Q: The target is a phage tail assembly protein from Gammaproteobacteria.

Target sequence: MMTTEITLDHPIEHNGEMINTLHMRRPKVKDMMRVQQLNAAKTAEQREAKMFINLCEITPEFLEEMDMADYFKLQQAYSGFLPSRSQLQEN

Starting minibinder sequence: DEFEEMENLTPEQMDELLDAMDEAREETREAKEAFFANEGSADSEEEAKRVLKTFARWFELDLLYVMNQ

A model of the two together, with the target as the first chain:
Amino acid sequence: MMTTEITLDHPIEHNGEMINTLHMRRPKVKDMMRVQQLNAAKTAEQREAKMFINLCEITPEFLEEMDMADYFKLQQAYSGFLPSRSQLQEN
Amino acid sequence: DEFEEMENLTPEQMDELLDAMDEAREETREAKEAFFANEGSADSEEEAKRVLKTFARWFELDLLYVMNQ
Repeated sequence: MMTTEITLDHPIEHNGEMINTLHMRRPKVKDMMRVQQLNAAKTAEQREAKMFINLCEITPEFLEEMDMADYFKLQQAYSGFLPSRSQLQEN
Repeated sequence: DEFEEMENLTPEQMDELLDAMDEAREETREAKEAFFANEGSADSEEEAKRVLKTFARWFELDLLYVMNQ
């Protein structure tokens, strides 16, 4: 799939429009290189935010207005693009 | 901006990176479980801070891993 849809529990007004869904694009190597190179002097949290801004095609202002639970949905979507070692731990 | 050292991780350094990634992933899972166990109040703020910290660490380690493939 080209994008993952994220439904916001707490919609945000942006440019006079209420936004209740976001679409996160799968990261490519160039996206990861860009975040790493352009943001080398920034914190890990700031690099993460820049990645989400780029992949969802939103603004920093939009991201700052997000509810925390909705922000965690972005984290979940991003981690879902990567091969995880099965959701099952050795337990 | 140059990232020459990114291509020269030793096998030992690569193992340490994978272990750190696994640890950060588990810590994030635990913090999210705690956050949602207390969902619905601002009192879950400390758990949210833990999620942010542990996920950002995982995110940074993942970038290093991908760049060394």

A: Every structure and effect described here is computed rather than measured, with each outcome resting on how a predicted interface scores.

Q: What does the first step, F55L in the binder's second helix, do?

A: It is predicted to be very harmful, so the starting design remains the parent. Phe55 rests against the target's Glu48 and Gln75, whereas the leucine variant cannot be placed reliably on the target. Leucine is still hydrophobic, which suggests that the size or flat face of the ring matters.

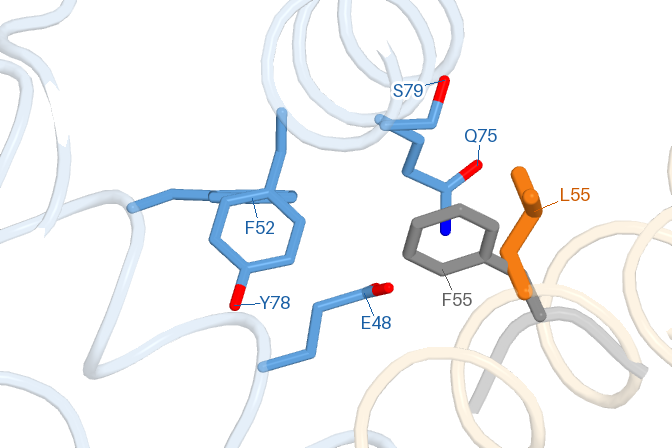
F55L near target Glu48, Phe52, Gln75 and Tyr78, with the old side chain gray, the new one orange and target residues blue. The close-ups each come from a single predicted structure, whose polar contacts are dashed; the discussion ignores those that don't recur across predictions.

Q: What about F35Y, in the first helix?

A: The modelled interaction gets stronger, and this becomes the parent. Phe35 touches the target's Ala69 and Phe72, while Tyr35 lies against Met68 and Phe72. The aromatic pairing survives and no hydrogen bond appears for the added hydroxyl, so the gain may come from a better seating of the ring.

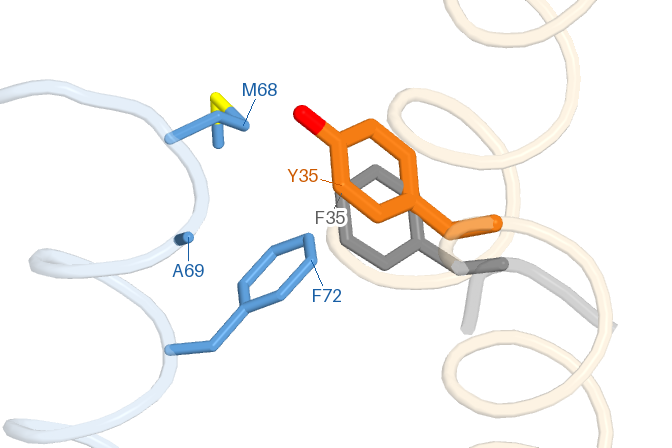
F35Y beside target Met68, Ala69 and Phe72.

Q: How does D15Y/A48D fare, with a substitution in each helix?

A: It is far inferior by the score and is dropped. Asp15 only grazes the target's Arg85, and Tyr15 finds no lasting partner. Position 48 brushes target Met68 and Phe72 as either residue. These small changes explain little, though a carboxylate beside a hydrophobic patch could be costly, as could removing a negative charge near Arg85.

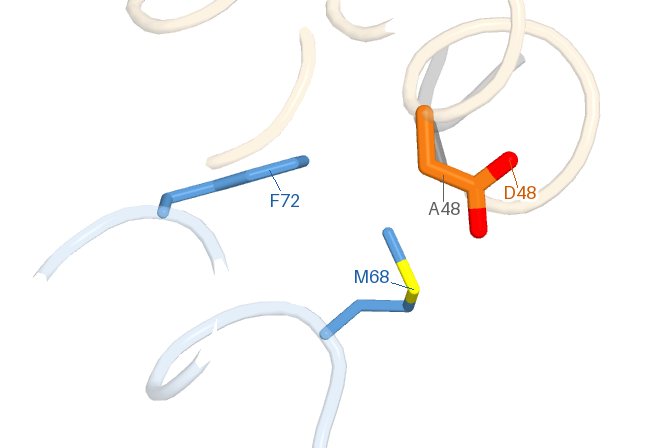
A48D beside target Met68 and Phe72.

Q: And K32I/Y35L, both in the first helix?

A: Predicted affinity decreases sharply, so the parent stays. There, Lys32 lies along the target's Phe72 and hydrogen-bonds to Gln75, while Tyr35 covers target Met68 and Phe72. The variant has no dependable binding arrangement. Isoleucine cannot make that hydrogen bond and leucine lacks the ring, and either loss could be responsible.

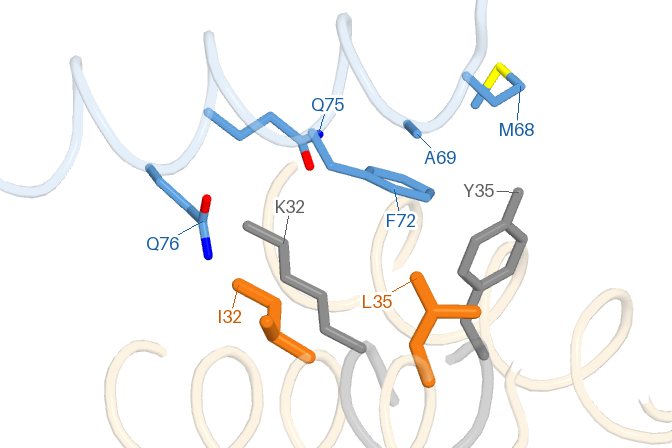
K32I/Y35L with target Met68, Ala69, Phe72, Gln75 and Gln76.

Q: What happens with K32Q alone?

A: The modelled interaction gets weaker, and lysine stays. Gln32 hydrogen-bonds to the target's Gln75 and Gln76, and binder Arg25 gains a bond to the backbone of target Ser79. However, the lysine's contact with Phe72 is gone. In this parent, the added polar bonds apparently do not repay the lost packing.

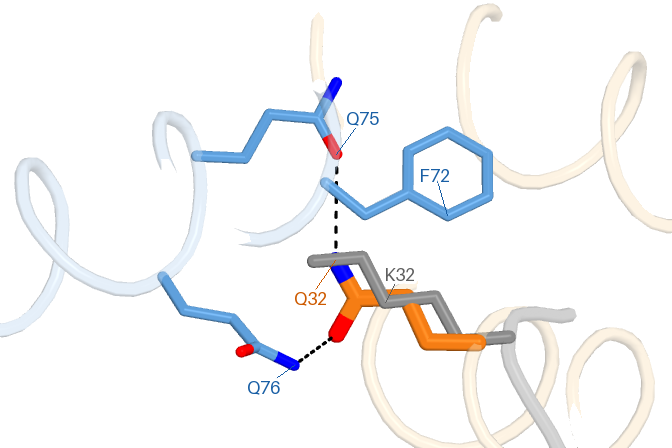
K32Q with target Phe72, Gln75 and Gln76.

Q: F59W enlarges a ring in the second helix. What follows?

A: It is predicted to be very harmful and is discarded. Phe59 sits among the target's Arg47, Glu48, Met51 and Tyr78. Tryptophan keeps Arg47 and Tyr78, reaches target Val35 and hydrogen-bonds to Tyr78, but leaves Glu48 and Met51. The bulkier ring probably cannot settle into the same pocket.

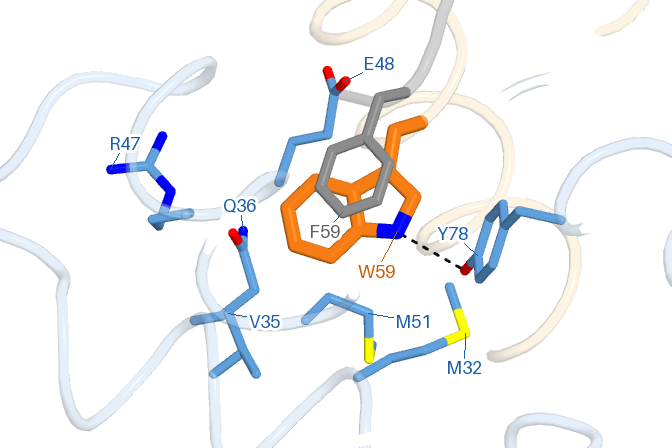
F59W among target Val35, Arg47, Glu48, Met51 and Tyr78.

Q: What does V51M, in the same helix, do?

A: Predicted affinity decreases greatly, so valine stays. Both side chains touch the target's Phe72, and binder Leu52 now does too, but binder Lys32 loses its hold on Phe72 and its hydrogen bond to target Gln75. The longer methionine may crowd a site that several binder residues share.

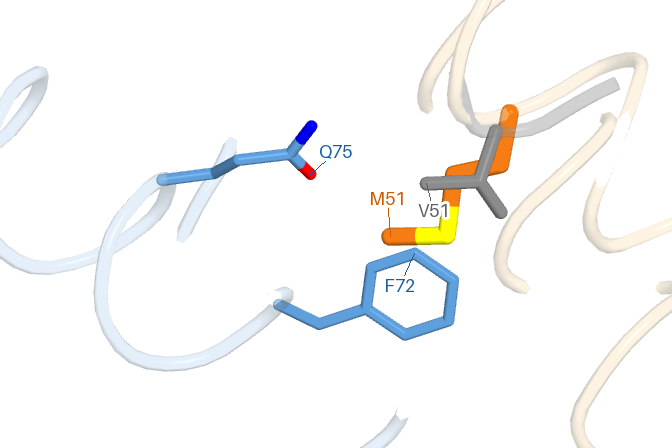
V51M beside target Phe72 and Gln75.

Q: And methionine at another position, F59M?

A: It is predicted to be harmless but brings no clear gain, so the parent is unchanged. Met59 keeps the target's Glu48, Met51 and Tyr78 and trades Arg47 for Phe52. Binder Phe55 also reaches Tyr78, and the backbone of binder Ala56 bonds to Glu48. A flexible hydrophobic chain seems able to stand in for this ring.

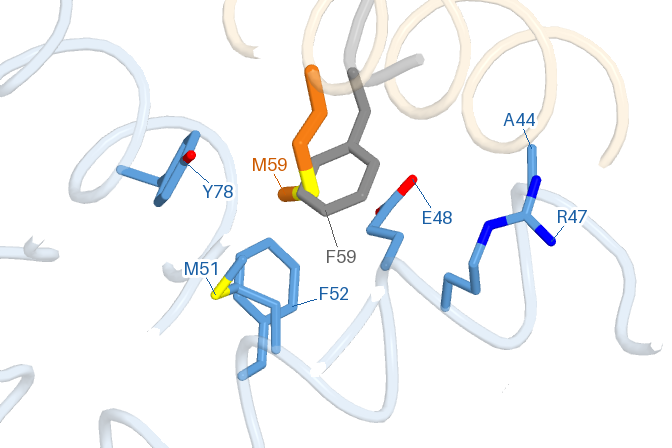
F59M among target Arg47, Glu48, Met51, Phe52 and Tyr78.

Q: The next step is D22N/A56P. How does it turn out?

A: It is far inferior by the score and is not kept. In the parent, Asp22 in the first helix forms a salt bridge with target Arg85, and Ala56 in the second fits against target Ala44 and Glu45. The variant yields no trustworthy complex. Asparagine removes the charge and proline tends to break a helix, so both are plausible causes.

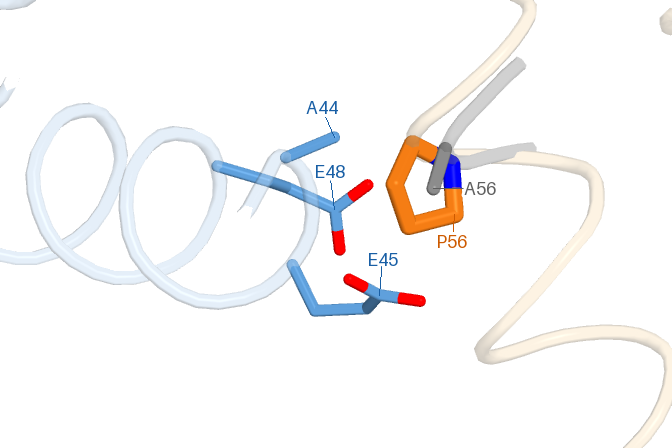
A56P beside target Ala44, Glu45 and Glu48.

Q: What about F59Y, which adds only a hydroxyl?

A: Predicted affinity decreases, and phenylalanine stays. Tyr59 still meets the target's Glu48, Met51 and Tyr78 but no longer touches Arg47. In these surroundings the hydroxyl may shift the ring, or give up water without finding a partner.

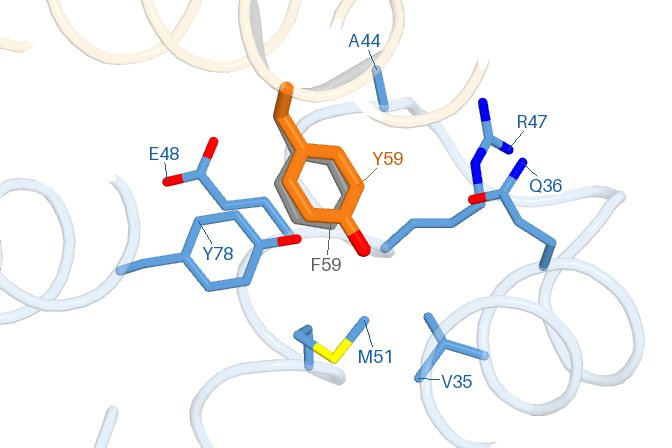
F59Y among target Arg47, Glu48, Met51 and Tyr78.

Q: K32V/E60Q removes a charge from each helix. What is the result?

A: The modelled interaction gets much weaker, and the parent stands. Lys32 engages target Phe72 and Gln75, while Glu60 touches target Ala44 and forms a salt bridge with Arg47. With both replaced, the binder's placement becomes uncertain. Valine is short and nonpolar and glutamine cannot form an ion pair, but their effects cannot be separated.

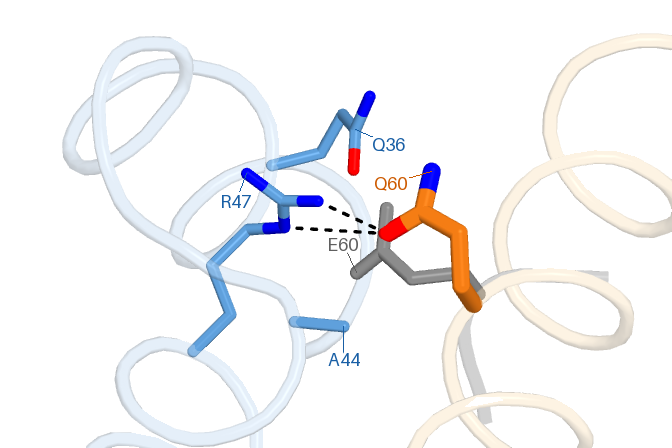
E60Q with target Gln36, Ala44 and Arg47.

Q: What about F59Y/L63E, a turn apart on the second helix?

A: The pair is superior by the score and becomes the parent. Leu63 touches only the target's Met32. Glu63 keeps that contact and adds a hydrogen bond to target Gln36 and a salt bridge with Arg47. Tyr59 retains all of phenylalanine's partners and adds Met32. Elsewhere, binder Lys32 bonds to the backbone of target Phe72 and binder Val66 meets target Val29, while binder Trp58 leaves target Tyr78.

Since F59Y alone is predicted to be harmful, Glu63 makes the difference alongside tyrosine, probably by matching the pocket's polar rim.

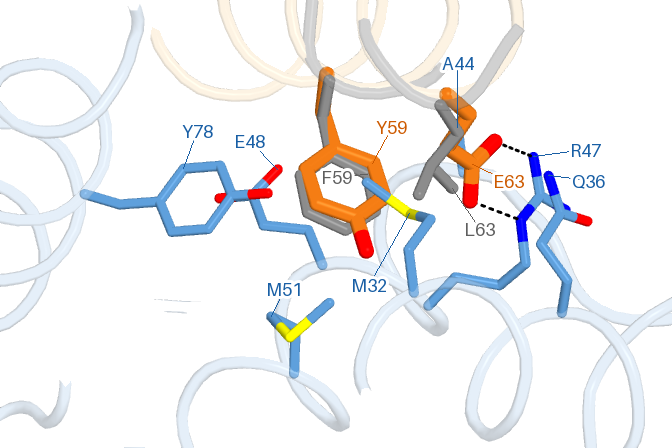
F59Y/L63E with target Met32, Gln36, Arg47, Glu48, Met51 and Tyr78.

Q: How does V51N/F55Q fare on that parent?

A: It is predicted to be very harmful and is dropped. Val51 leans on the target's Phe72, and Phe55 on its Glu48 and Gln75. With amides at both positions, no convincing complex emerges. The likely reason is that polar groups cost more to bury and supply less hydrophobic surface.

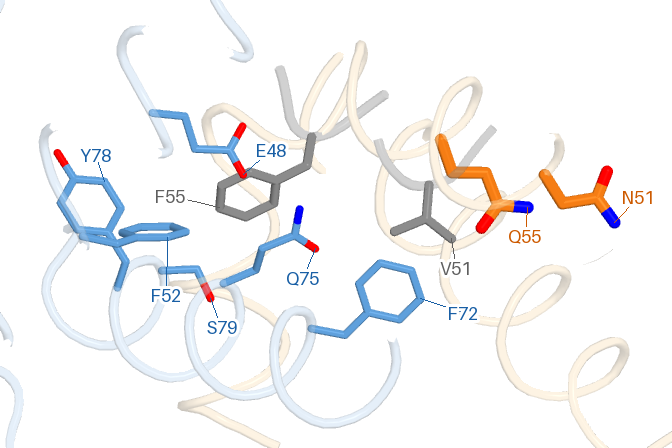
V51N/F55Q, laid onto the parent's pose, with target Glu48, Phe52, Phe72 and Gln75.

Q: And F55M/Y59I, which swaps two rings for nonaromatic chains?

A: Predicted affinity decreases steeply, so both rings stay. Met55 keeps the target's Gln75 but loses Glu48. Ile59 touches target Gln75 and Tyr78, giving up Met32, Arg47, Glu48 and Met51. Binder Ala48 gains target Met68 and binder Glu63 gains Tyr78, but Lys32 on the binder's other helix loses contacts with Phe72 and Gln75. Such scattered changes suggest that the binder shifts as a whole.

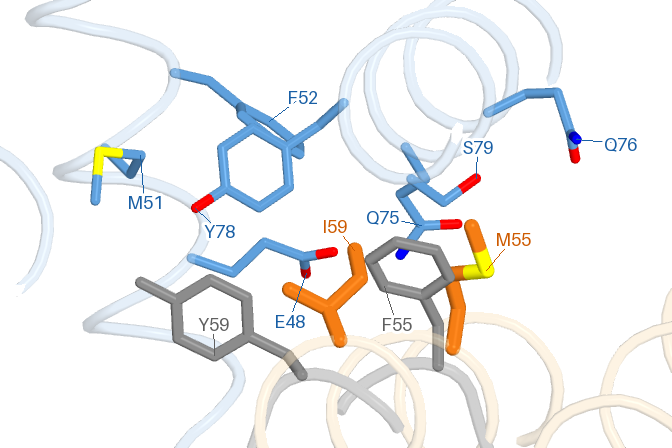
F55M/Y59I with target Glu48, Met51, Gln75 and Tyr78.

Q: What does K32Q do in the current parent?

A: It is predicted to be helpful and is carried forward. Gln32 keeps the hydrogen bond to target Gln75 and touches Gln76, letting go of Phe72. Binder Asp19 and Asp22 lose salt bridges with target Arg85, and binder Asp62 leaves target Leu82. In exchange, Asp22 bonds to target Ser84 and Ser86, and binder Met21 settles against Arg85.

The same substitution is inferior before F59Y/L63E is present, so its value depends on context, perhaps through how the first helix lies.

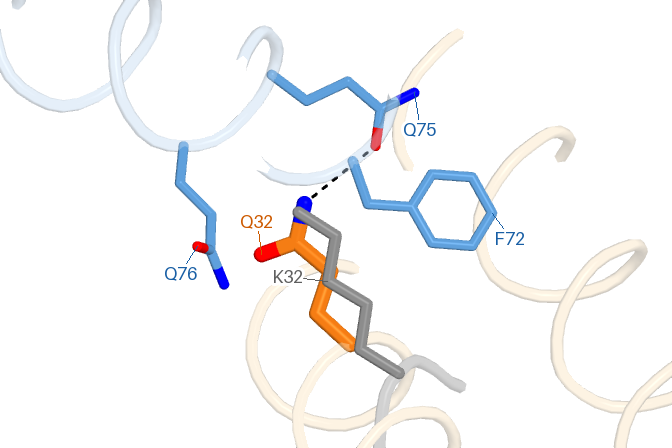
K32Q with target Phe72, Gln75 and Gln76.

Q: What if Y59F now restores the original ring?

A: The modelled interaction gets weaker, so tyrosine stays. Phe59 touches the target's Met51 in place of Met32, keeping Arg47, Glu48 and Tyr78. Binder Asp22 and Glu63 gain some packing, but Asp22 loses its bonds to target Ser84 and Ser86, and binder Asp62 loses a salt bridge with target Arg85. With Glu63 and Gln32 present, tyrosine seems to support a better overall fit.

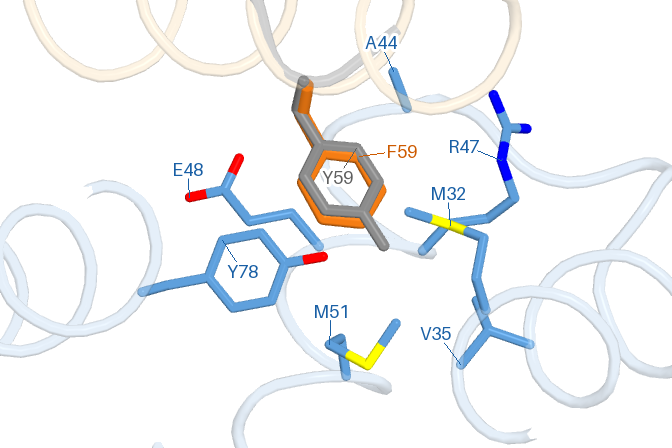
Y59F among target Met32, Arg47, Glu48, Met51 and Tyr78.

Q: What comes of E39K/E63P, in the connecting loop and the second helix?

A: It is far inferior by the score and is discarded. Glu39 lies near the target's Asp67, so lysine could in principle relieve a repulsion, but the variant has no well-defined position on the target. Proline cannot reproduce Glu63's bonds to target Gln36 and Arg47 and may distort the helix. The effect of E39K alone remains unknown.

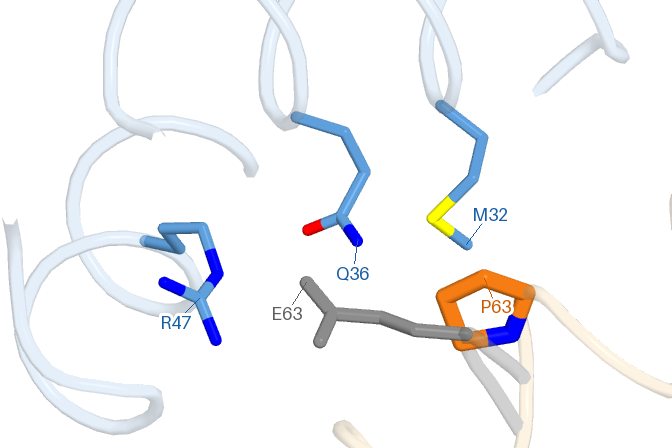
E63P with target Met32, Gln36 and Arg47.

Q: And D15E/Y59F?

A: Predicted affinity decreases, and the parent is retained. Asp15 has no stable partner, whereas the longer Glu15 forms a salt bridge with target Arg85. Phe59 again exchanges target Met32 for Met51. Binder Glu63 gains packing against target Gln36, while binder Phe36 loses target Phe72. The new salt bridge apparently fails to offset the loss of tyrosine.

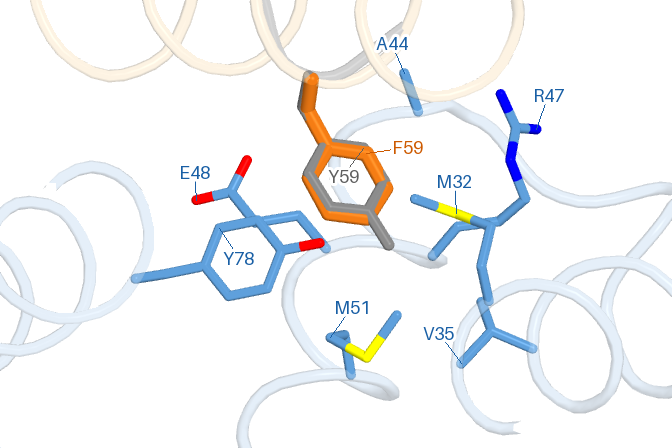
Y59F, from D15E/Y59F, among target Met32, Arg47, Glu48, Met51 and Tyr78.

Q: Which design is best overall?

A: The one carrying K32Q/F35Y/F59Y/L63E. It is far superior to the start by the score, and its interface is predicted with confidence.

Final sequence: DEFEEMENLTPEQMDELLDAMDEAREETREAQEAYFANEGSADSEEEAKRVLKTFARWYELDELYVMNQ

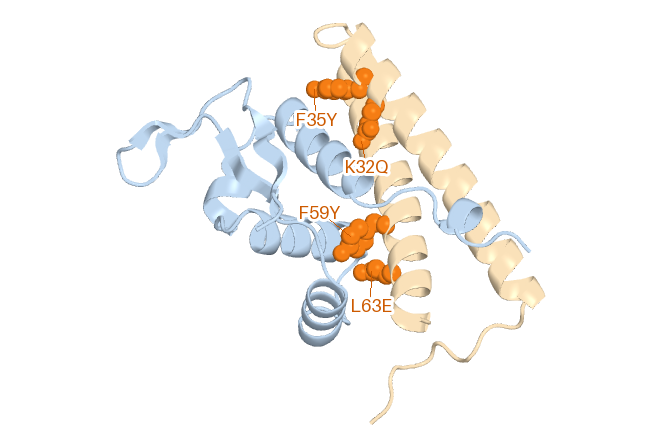
The final complex, with the target pale blue, the binder pale orange and the side chains that differ from the start as orange spheres.

Q: So what does this target want from a binder?

A: The predictions favor a hydrophobic center bordered by well-placed polar groups. Binder Tyr35, Phe36, Ala48, Val51 and Leu52 surround the target's Phe72, where a ring at 35 and compact nonpolar residues at 48 and 51 appear to fit best. Binder position 55 favors phenylalanine, lying against target Glu48, Phe52 and Gln75. Position 59 accepts phenylalanine or methionine beside Leu63, but the best design pairs tyrosine with Glu63, which engages target Gln36 and Arg47. In that setting, glutamine is favored at binder position 32, bonding to target Gln75, while binder Asp22, Arg25 and Asp62 make polar contacts along the target from Ser79 to Ser86.

The predictions argue against leucine at 55, tryptophan at 59 and methionine at 51. Less directly, since the evidence comes from paired substitutions, they also disfavor prolines in the second helix, polar residues in the hydrophobic center and branched nonpolar residues at 32. An added hydrogen bond or salt bridge is no guarantee of a predicted gain when existing contacts are lost along the way.